The starting design was an antibody Fv that sat on a largely acidic patch of small ubiquitin-like modifier 1, with all three heavy-chain CDRs in contact and the light chain contributing CDR-L2 and CDR-L3. Nothing here was measured experimentally: the structures and the effects on binding are all computed predictions.

Target sequence: MSETPADNHNGEQEQQQENKDQDQPQSLQLKVKNAEGKEVMFKLKRGTPLRKLMDAYCTREGLPSDGVRFLYDGERINRDSTPQELDMQDQDEIDALVEQTGGCGLF

Starting design: VH: EVQLLESGGGLVQPGGSLRLSCAASGFIFEDYTLSWVRQAPGKGLEWVSSITGILGEAYYADSVKGRFTISRDNSKNTLYLQMNSLRAEDTAVYYCARFVKFFGRGRQSDNVWGQGTTVTVSS VL: QAVLTQPASLSASPGASASLTCTLRSGINVGDEAIYWYQQKPGSPPQYLLRYKSDSLKQQGSGVPSRFSGSKDASANAGILLISGLQSEDEADYYCMIYHNKVFVFGGGTKLTVL

Structure prediction before any mutation:
Amino acid sequence: MSETPADNHNGEQEQQQENKDQDQPQSLQLKVKNAEGKEVMFKLKRGTPLRKLMDAYCTREGLPSDGVRFLYDGERINRDSTPQELDMQDQDEIDALVEQTGGCGLF
Amino acid sequence: EVQLLESGGGLVQPGGSLRLSCAASGFIFEDYTLSWVRQAPGKGLEWVSSITGILGEAYYADSVKGRFTISRDNSKNTLYLQMNSLRAEDTAVYYCARFVKFFGRGRQSDNVWGQGTTVTVSS
Amino acid sequence: QAVLTQPASLSASPGASASLTCTLRSGINVGDEAIYWYQQKPGSPPQYLLRYKSDSLKQQGSGVPSRFSGSKDASANAGILLISGLQSEDEADYYCMIYHNKVFVFGGGTKLTVL
Repeated sequence: MSETPADNHNGEQEQQQENKDQDQPQSLQLKVKNAEGKEVMFKLKRGTPLRKLMDAYCTREGLPSDGVRFLYDGERINRDSTPQELDMQDQDEIDALVEQTGGCGLF
Repeated sequence: EVQLLESGGGLVQPGGSLRLSCAASGFIFEDYTLSWVRQAPGKGLEWVSSITGILGEAYYADSVKGRFTISRDNSKNTLYLQMNSLRAEDTAVYYCARFVKFFGRGRQSDNVWGQGTTVTVSS
Repeated sequence: QAVLTQPASLSASPGASASLTCTLRSGINVGDEAIYWYQQKPGSPPQYLLRYKSDSLKQQGSGVPSRFSGSKDASANAGILLISGLQSEDEADYYCMIYHNKVFVFGGGTKLTVL
């Protein structure tokens, strides 16, 4: 009869409870586009912090996690922001701008 | 806290030019889109132009396209509006504004207006 | 047709409620838009009141009393600013605004008289 102490089965139900007047799916796909026009697609829940997308992008592209600036609608995305807070729609684009001094200016 | 202070208004003849400035403080300037909004005497608010932060993408109302140029200097926390080929109908109070498009982050989501600077175009 | 339409004037009694509408033109669905609201008193710049997209996606301006609230009337394709418990200092011009297709658009404004 042991249950996982941190059982998260209510997480999905909590999102359903929060959007009774919401007409958007709980998940969406976002395109991350770099300066060369390369696109990488990510799927995430509207309540998930975008740091998950940012970190996955940096890992996939072999970039340091602090070496990419992510923009939505021309404005910088905070790592703790969610797609819902930014009013993102399915298929929206995120611009990935690689920092010229990405990460370190110790020199 | 957050402040926007316009300057550069004045009296100018039709066909003349004028450059407005907006000094910003109290927030990370490059993180936000900034806008100019004008209000002619006795009239409502009219959006004029906006410019995004880091990428500097500029947008204009049809009434000013080709005559006005918005720009920003992120190192000086200053927004500009270069107004050329001015017309009598450009006479207005010009406001600098920060319109925040995102929800979240509490007080950083507040929209902020400057006090305005007056431009009068007459012959 | 204007993008946003507001009635030019509205009158209401102290202590009552005022419901200010901001109607979007055909082709723009109010359900898709966050509606921004501003108050302007004579001789002063506009002041931010609130922004409403839905009950889960809204923001009250700092220092704005809770008697100011936003909603929508989907059947009228309109945003609504509700001001309850009207006070004499609520007499002002009220503007709505949306961000649509990379540009901001204002309504024509409503002059609220409290008498």

Numbering runs sequentially along each chain rather than by an antibody scheme. In CDR-H1, heavy-chain E30 formed a salt bridge with target R69, heavy-chain D31 lay against target R76, and heavy-chain T33 hydrogen-bonded to target E75 through its backbone and side chain. In CDR-H2, heavy-chain T52, I54 and L55 together covered target G74, R69 and L71. From CDR-H3, heavy-chain K101 paired with target D73 and E75, heavy-chain F102 rested on target Y72, E75 and L86, and heavy-chain F103 shared a backbone hydrogen bond with target E85. Light-chain Y99 and K102 converged on target D73, while light-chain K53 paired with target D87.

The first mutant carried heavy-chain R105K, and its predicted binding improved. The arginine, in CDR-H3, had only grazed target N78 and D80, and the lysine was similarly peripheral, brushing target N78, S81 and E85. Lysine keeps the positive charge with a smaller end group, which may have fitted this acidic edge more easily, but such faint contacts did not really explain the gain. R105K became part of the parent sequence, the best design so far, on which each new mutant was built.

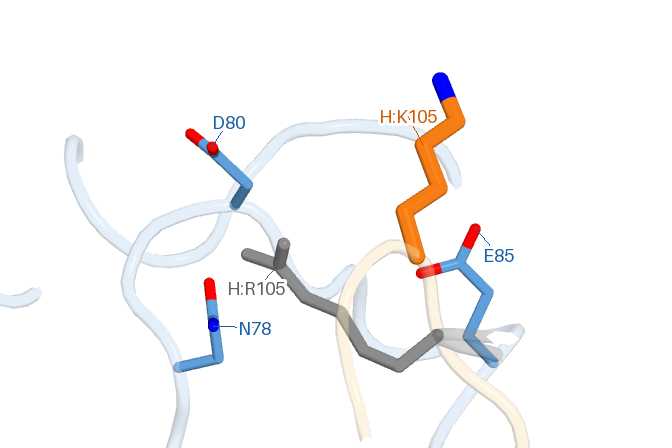
Heavy-chain R105K, with the old side chain in gray, the new one in orange, and target N78, D80 and E85 in blue. The close-ups each come from a single predicted structure, whose polar contacts are dashed; the text counts only contacts that most of the models share.

The heavy-chain F102V mutant was predicted to bind less well and was dropped. In the parent model the phenyl ring spread across target Y72, D73, E75 and L86, whereas valine reached only E75 and L86. Heavy-chain T33 also lost its hydrogen bonds to target E75, which picked up one from the backbone of heavy-chain K101. A short, branched side chain apparently could not cover the surface that the ring had spanned.

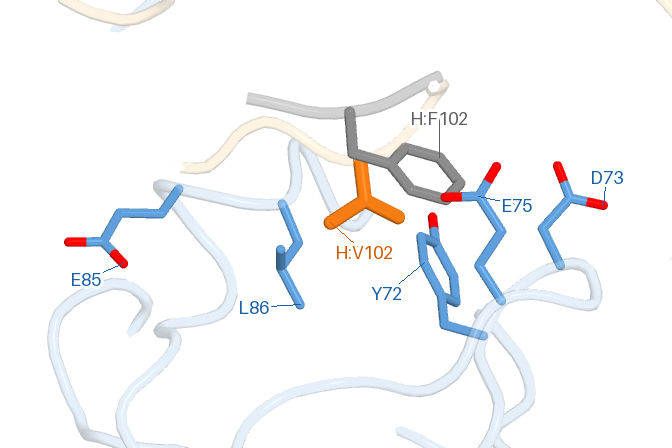
Heavy-chain F102V beside target Y72, D73, E75, E85 and L86.

One would expect the heavy-chain D31S mutant to bind far more weakly than the parent sequence. The aspartate had leaned on target R76 and formed a salt bridge with it, which a small, neutral serine cannot do. The mutant could not be placed reliably on the target, so there were no new contacts to read, and the lost charge pair remained only a plausible cause.

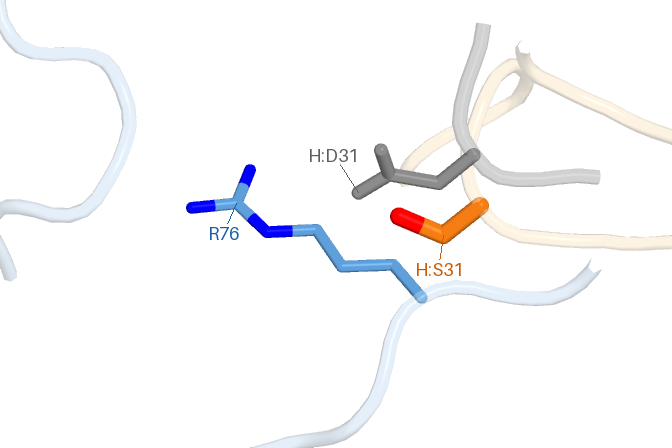
Heavy-chain D31S shown with target R76.

Heavy-chain T33Y was likely a setback. Threonine's hydrogen bonds to target E75 gave way to a tyrosine that merely skimmed target D73, G74 and E75. Heavy-chain E30 and D31 gained contacts with target R69, and D31 a backbone hydrogen bond with target R76, but heavy-chain I54 and L55 came off target L71. The bulky ring seemed to have cost both a polar anchor and the hydrophobic packing of CDR-H2.

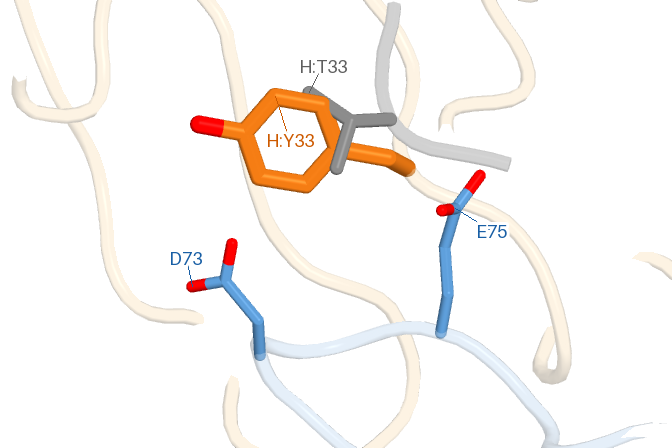
Heavy-chain T33Y near target D73 and E75.

With heavy-chain F102Y, modelled binding improved. The ring kept its place on target Y72, D73 and L86 and exchanged contact with target E75 for D87, while the new hydroxyl hydrogen-bonded to target D73. Heavy-chain K105 also settled against target D80 and E85 and made a backbone hydrogen bond to target S81. Tyrosine probably suited this spot because it offers an aromatic face to the hydrophobic residues and a donor to the neighboring carboxylate. F102Y joined R105K in the parent sequence.

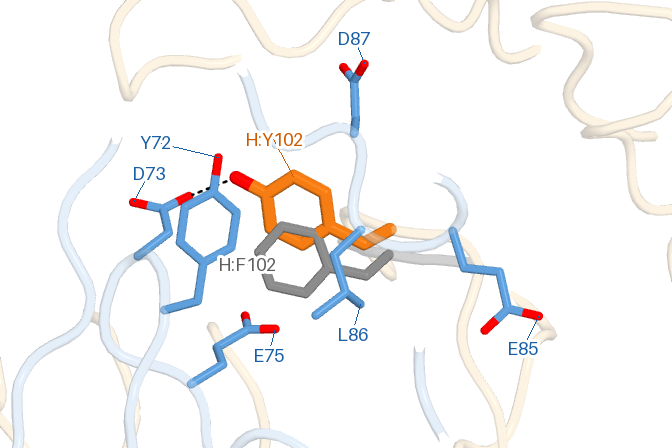
Heavy-chain F102Y among target Y72, D73, E75, E85, L86 and D87.

The heavy-chain F103H mutant brought no real predicted gain or loss. Phenylalanine had lain against target E85 and bonded to it backbone to backbone, while histidine made only glancing contact with target E85 and L86. Other contacts were reshuffled: heavy-chain L55 reached target L97, for example, and light-chain L57 met target D87 as heavy-chain Y102 left it. These changes may have cancelled out, and the phenylalanine stayed.

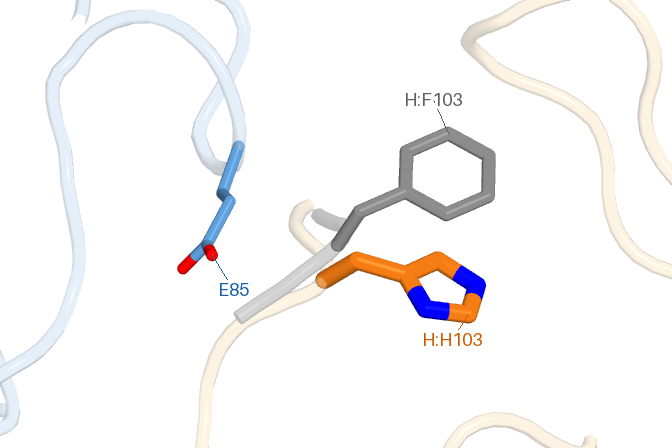
Heavy-chain F103H next to target E85.

The heavy-chain T33V mutant was expected to bind much more weakly than its parent. Valine is almost the same shape as threonine, with a methyl in place of the hydroxyl, yet it simply rested on target G74 and made no hydrogen bonds to target E75. Heavy-chain K105 also lost its hold on target D80 and S81. With size essentially unchanged, the missing hydroxyl was the likeliest cause.

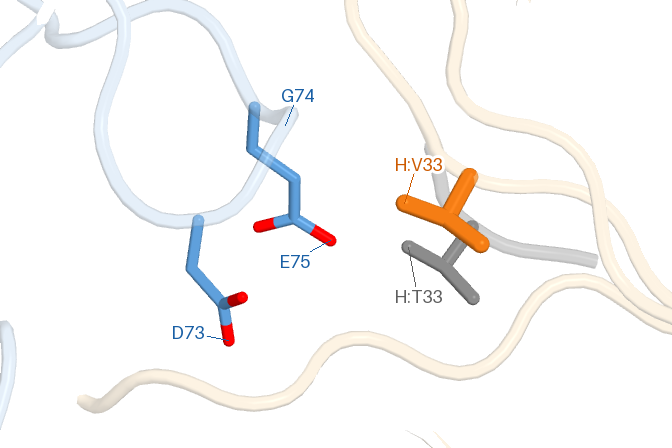
Heavy-chain T33V with target D73, G74 and E75.

Heavy-chain T33H was likely a large step backward. Histidine pressed against target E75 without reproducing threonine's hydrogen bonds, and heavy-chain Y102 lost contact with target D87. An imidazole can donate a hydrogen bond in principle, so the result suggested that the donor also had to sit at the proper distance and angle.

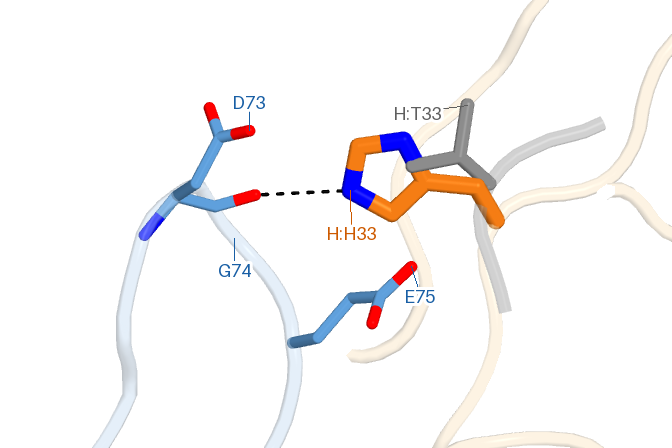
Heavy-chain T33H alongside target D73, G74 and E75.

For heavy-chain Y102N, the computed consequence was a steep fall in binding. Of the surface tyrosine had covered, asparagine retained only target L86, and the hydrogen bond to target D73 disappeared. The antibody shifted on the target, picking up some contacts elsewhere but breaking the backbone bond between heavy-chain F103 and target E85. A polar group without the ring seemed to lack both the reach and the area needed here.

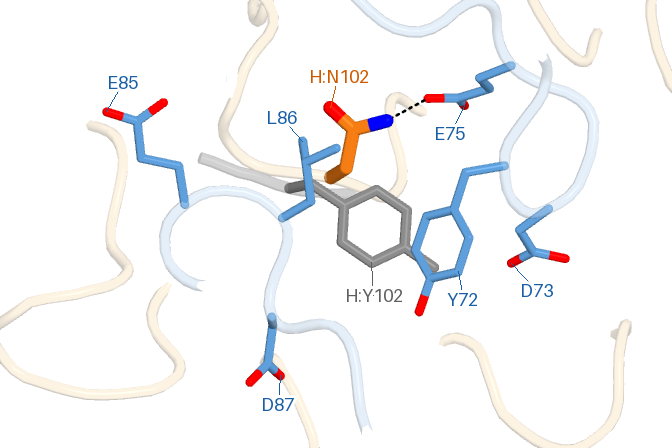
Heavy-chain Y102N shown with target Y72, D73, E75, E85, L86 and D87.

The heavy-chain Y32H mutant was a keeper, predicted to bind better. Tyrosine and histidine alike only brushed target E75, so the direct contacts did not account for the improvement. Elsewhere, heavy-chain R107 came to rest on target L86, and heavy-chain K105 gave up its packing and salt bridge with target E85. An indirect effect on how CDR-H3 sat was one possibility. Y32H was carried forward with R105K and F102Y.

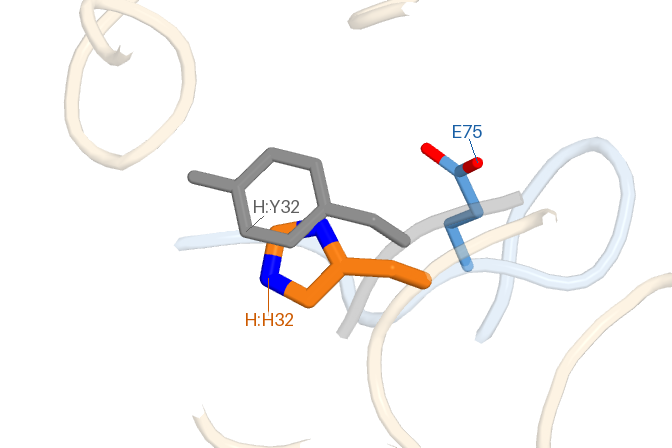
Heavy-chain Y32H beside target E75.

One would expect weaker binding from heavy-chain T33R than from this updated parent sequence. In place of threonine's hydrogen bonds to target E75, arginine formed salt bridges with target D73 and E75 and bonded to the D73 backbone. However, the binding pose moved, heavy-chain K101 lost its own bond to that backbone, and heavy-chain Y102 lost its bond to target D73. The long cation appeared to compete for partners that CDR-H3 already served.

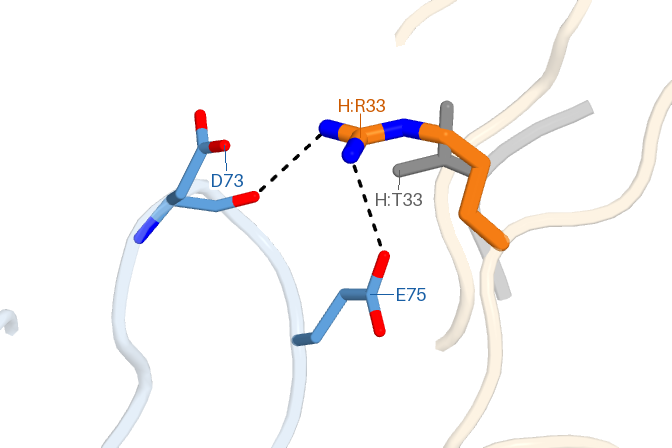
Heavy-chain T33R with target D73 and E75.

Heavy-chain Y102F, a return to the original residue, was likely a major setback. The ring still lay on target Y72, D73 and L86, but the hydrogen bond to D73 and the contact with target D87 were gone, and heavy-chain R107 came off target L86. Since the two side chains differ only by a hydroxyl, this supported the value of that group in a second sequence background.

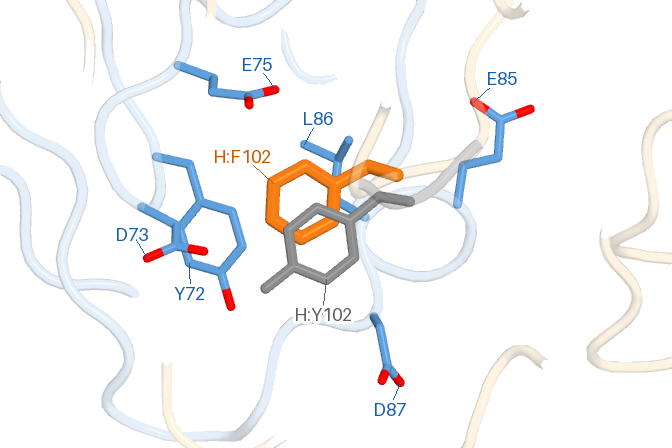
Heavy-chain Y102F among target Y72, D73, E75, E85, L86 and D87.

With heavy-chain G104Y, predicted binding worsened sharply. Glycine had scarcely met target E85, whereas tyrosine hydrogen-bonded to target E75 and lay against target L86. In exchange, the antibody repositioned: target E75 lost its backbone bond from heavy-chain T33 and its salt bridge with heavy-chain K101, and target E85 lost its backbone bond with heavy-chain F103. Glycine probably provided the room or flexibility that let its neighbors engage.

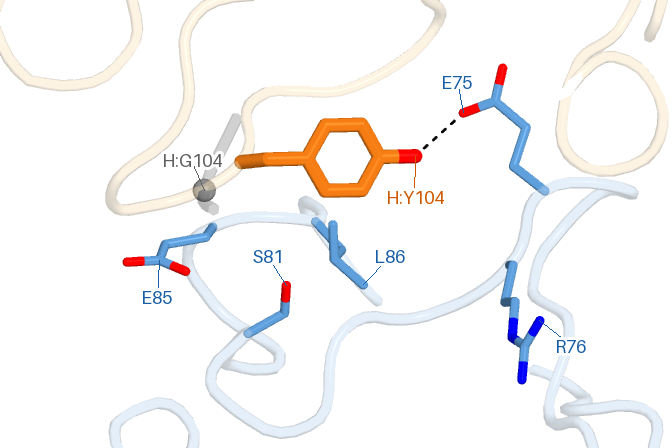
Heavy-chain G104Y near target E75, R76, S81, E85 and L86.

The heavy-chain D31Q mutant was discarded, its modelled binding far poorer. The aspartate's salt bridge with target R76 was reduced to faint contact between glutamine and target E75 and R76. Heavy-chain E30 also lost its salt bridge with target R69, and heavy-chain R107 its bond to the backbone of target R76. With a smaller and a larger neutral residue both faring badly, the negative charge looked like the important feature.

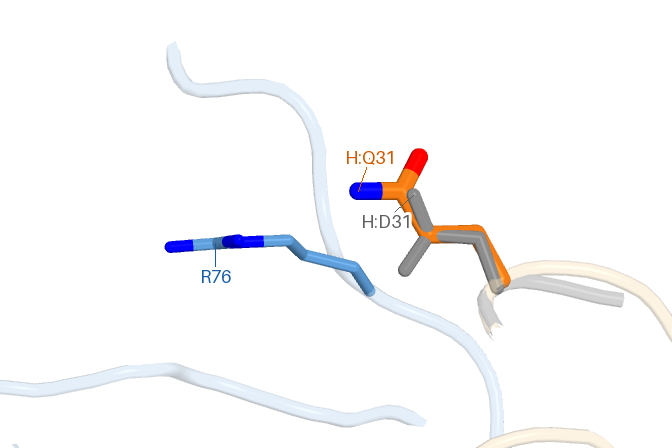
Heavy-chain D31Q next to target R76.

The heavy-chain Y102W mutant was expected to hold the target much less tightly than the parent sequence did. Tryptophan kept contact with target Y72 and L86 but not with target D73 or D87, and heavy-chain R107 lost its interactions with target E75, R76 and L86. The larger indole presumably could not put its donor where the hydroxyl had been, and it may have crowded the loop.

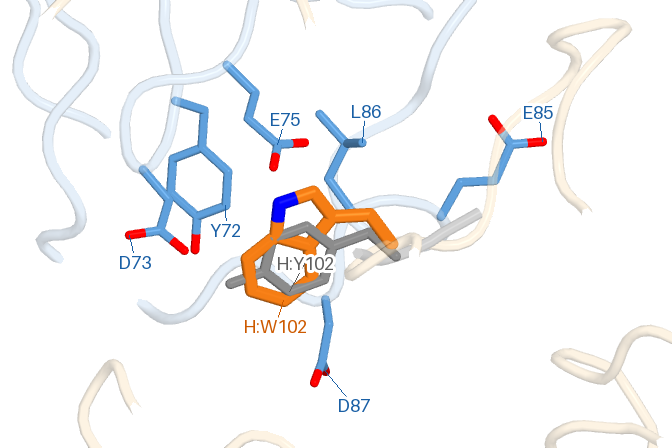
Heavy-chain Y102W alongside target Y72, D73, E75, E85, L86 and D87.

Heavy-chain K101N was likely a severe loss. Lysine had bridged the carboxylates of target D73 and E75 and hydrogen-bonded to the D73 backbone. No dependable binding arrangement emerged for the mutant, so its contacts could not be compared, but a short, neutral asparagine would presumably leave that cluster of negative charge poorly compensated.

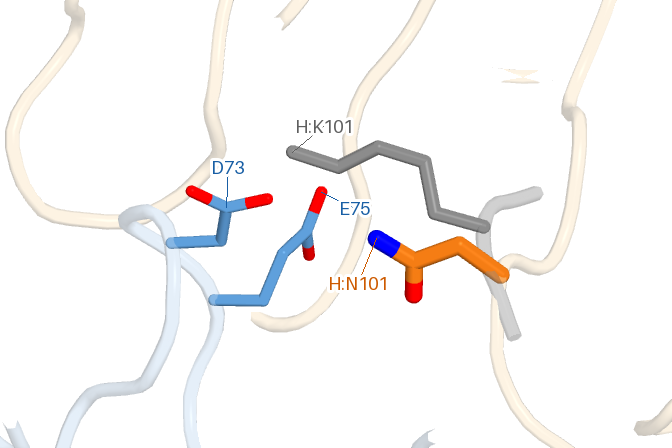
Heavy-chain K101N with target D73 and E75.

The best design overall carried heavy-chain Y32H, F102Y and R105K, with the light chain unchanged. It was predicted to bind far better than the starting design, and its interface was modelled with confidence.

Final design: VH: EVQLLESGGGLVQPGGSLRLSCAASGFIFEDHTLSWVRQAPGKGLEWVSSITGILGEAYYADSVKGRFTISRDNSKNTLYLQMNSLRAEDTAVYYCARFVKYFGKGRQSDNVWGQGTTVTVSS VL: QAVLTQPASLSASPGASASLTCTLRSGINVGDEAIYWYQQKPGSPPQYLLRYKSDSLKQQGSGVPSRFSGSKDASANAGILLISGLQSEDEADYYCMIYHNKVFVFGGGTKLTVL

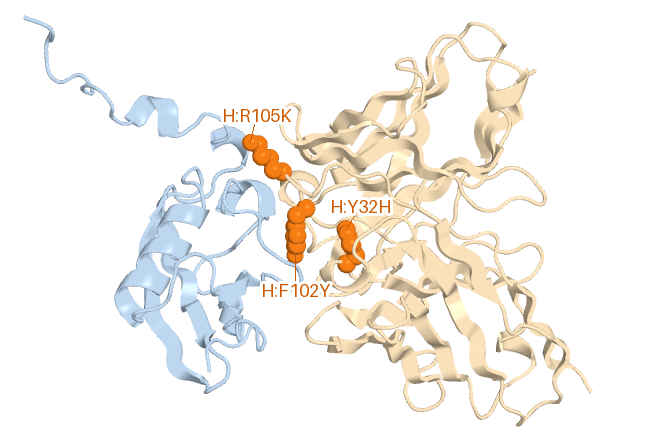
The whole final complex, with the target in pale blue, the binder in pale orange and the side chains that differ from the start as orange spheres.

Taken together, the predictions favored a binder that surrounded target D73 and E75 with well-placed donors and positive charges. That meant lysine at heavy-chain 101, the small hydroxyl-bearing threonine at heavy-chain 33, and tyrosine at heavy-chain 102, whose ring covered target Y72 and L86 while its hydroxyl reached target D73. They also favored aspartate at heavy-chain 31, opposite target R76, and glycine at heavy-chain 104. Histidine at heavy-chain 32 and lysine at heavy-chain 105 helped for less clear reasons, and heavy-chain 103 tolerated histidine. Heavy-chain I54 and L55 on target L71, heavy-chain R107 on target E75, and the light-chain contacts with target D73 and D87 also belonged to the modelled interface, though none was tested by mutation. The predictions argued against neutralizing heavy-chain D31 or K101, changing the ring or removing the hydroxyl of heavy-chain Y102, removing the hydroxyl of heavy-chain T33, and adding bulk at heavy-chain 33 or 104, where attractive new contacts came at the expense of established ones.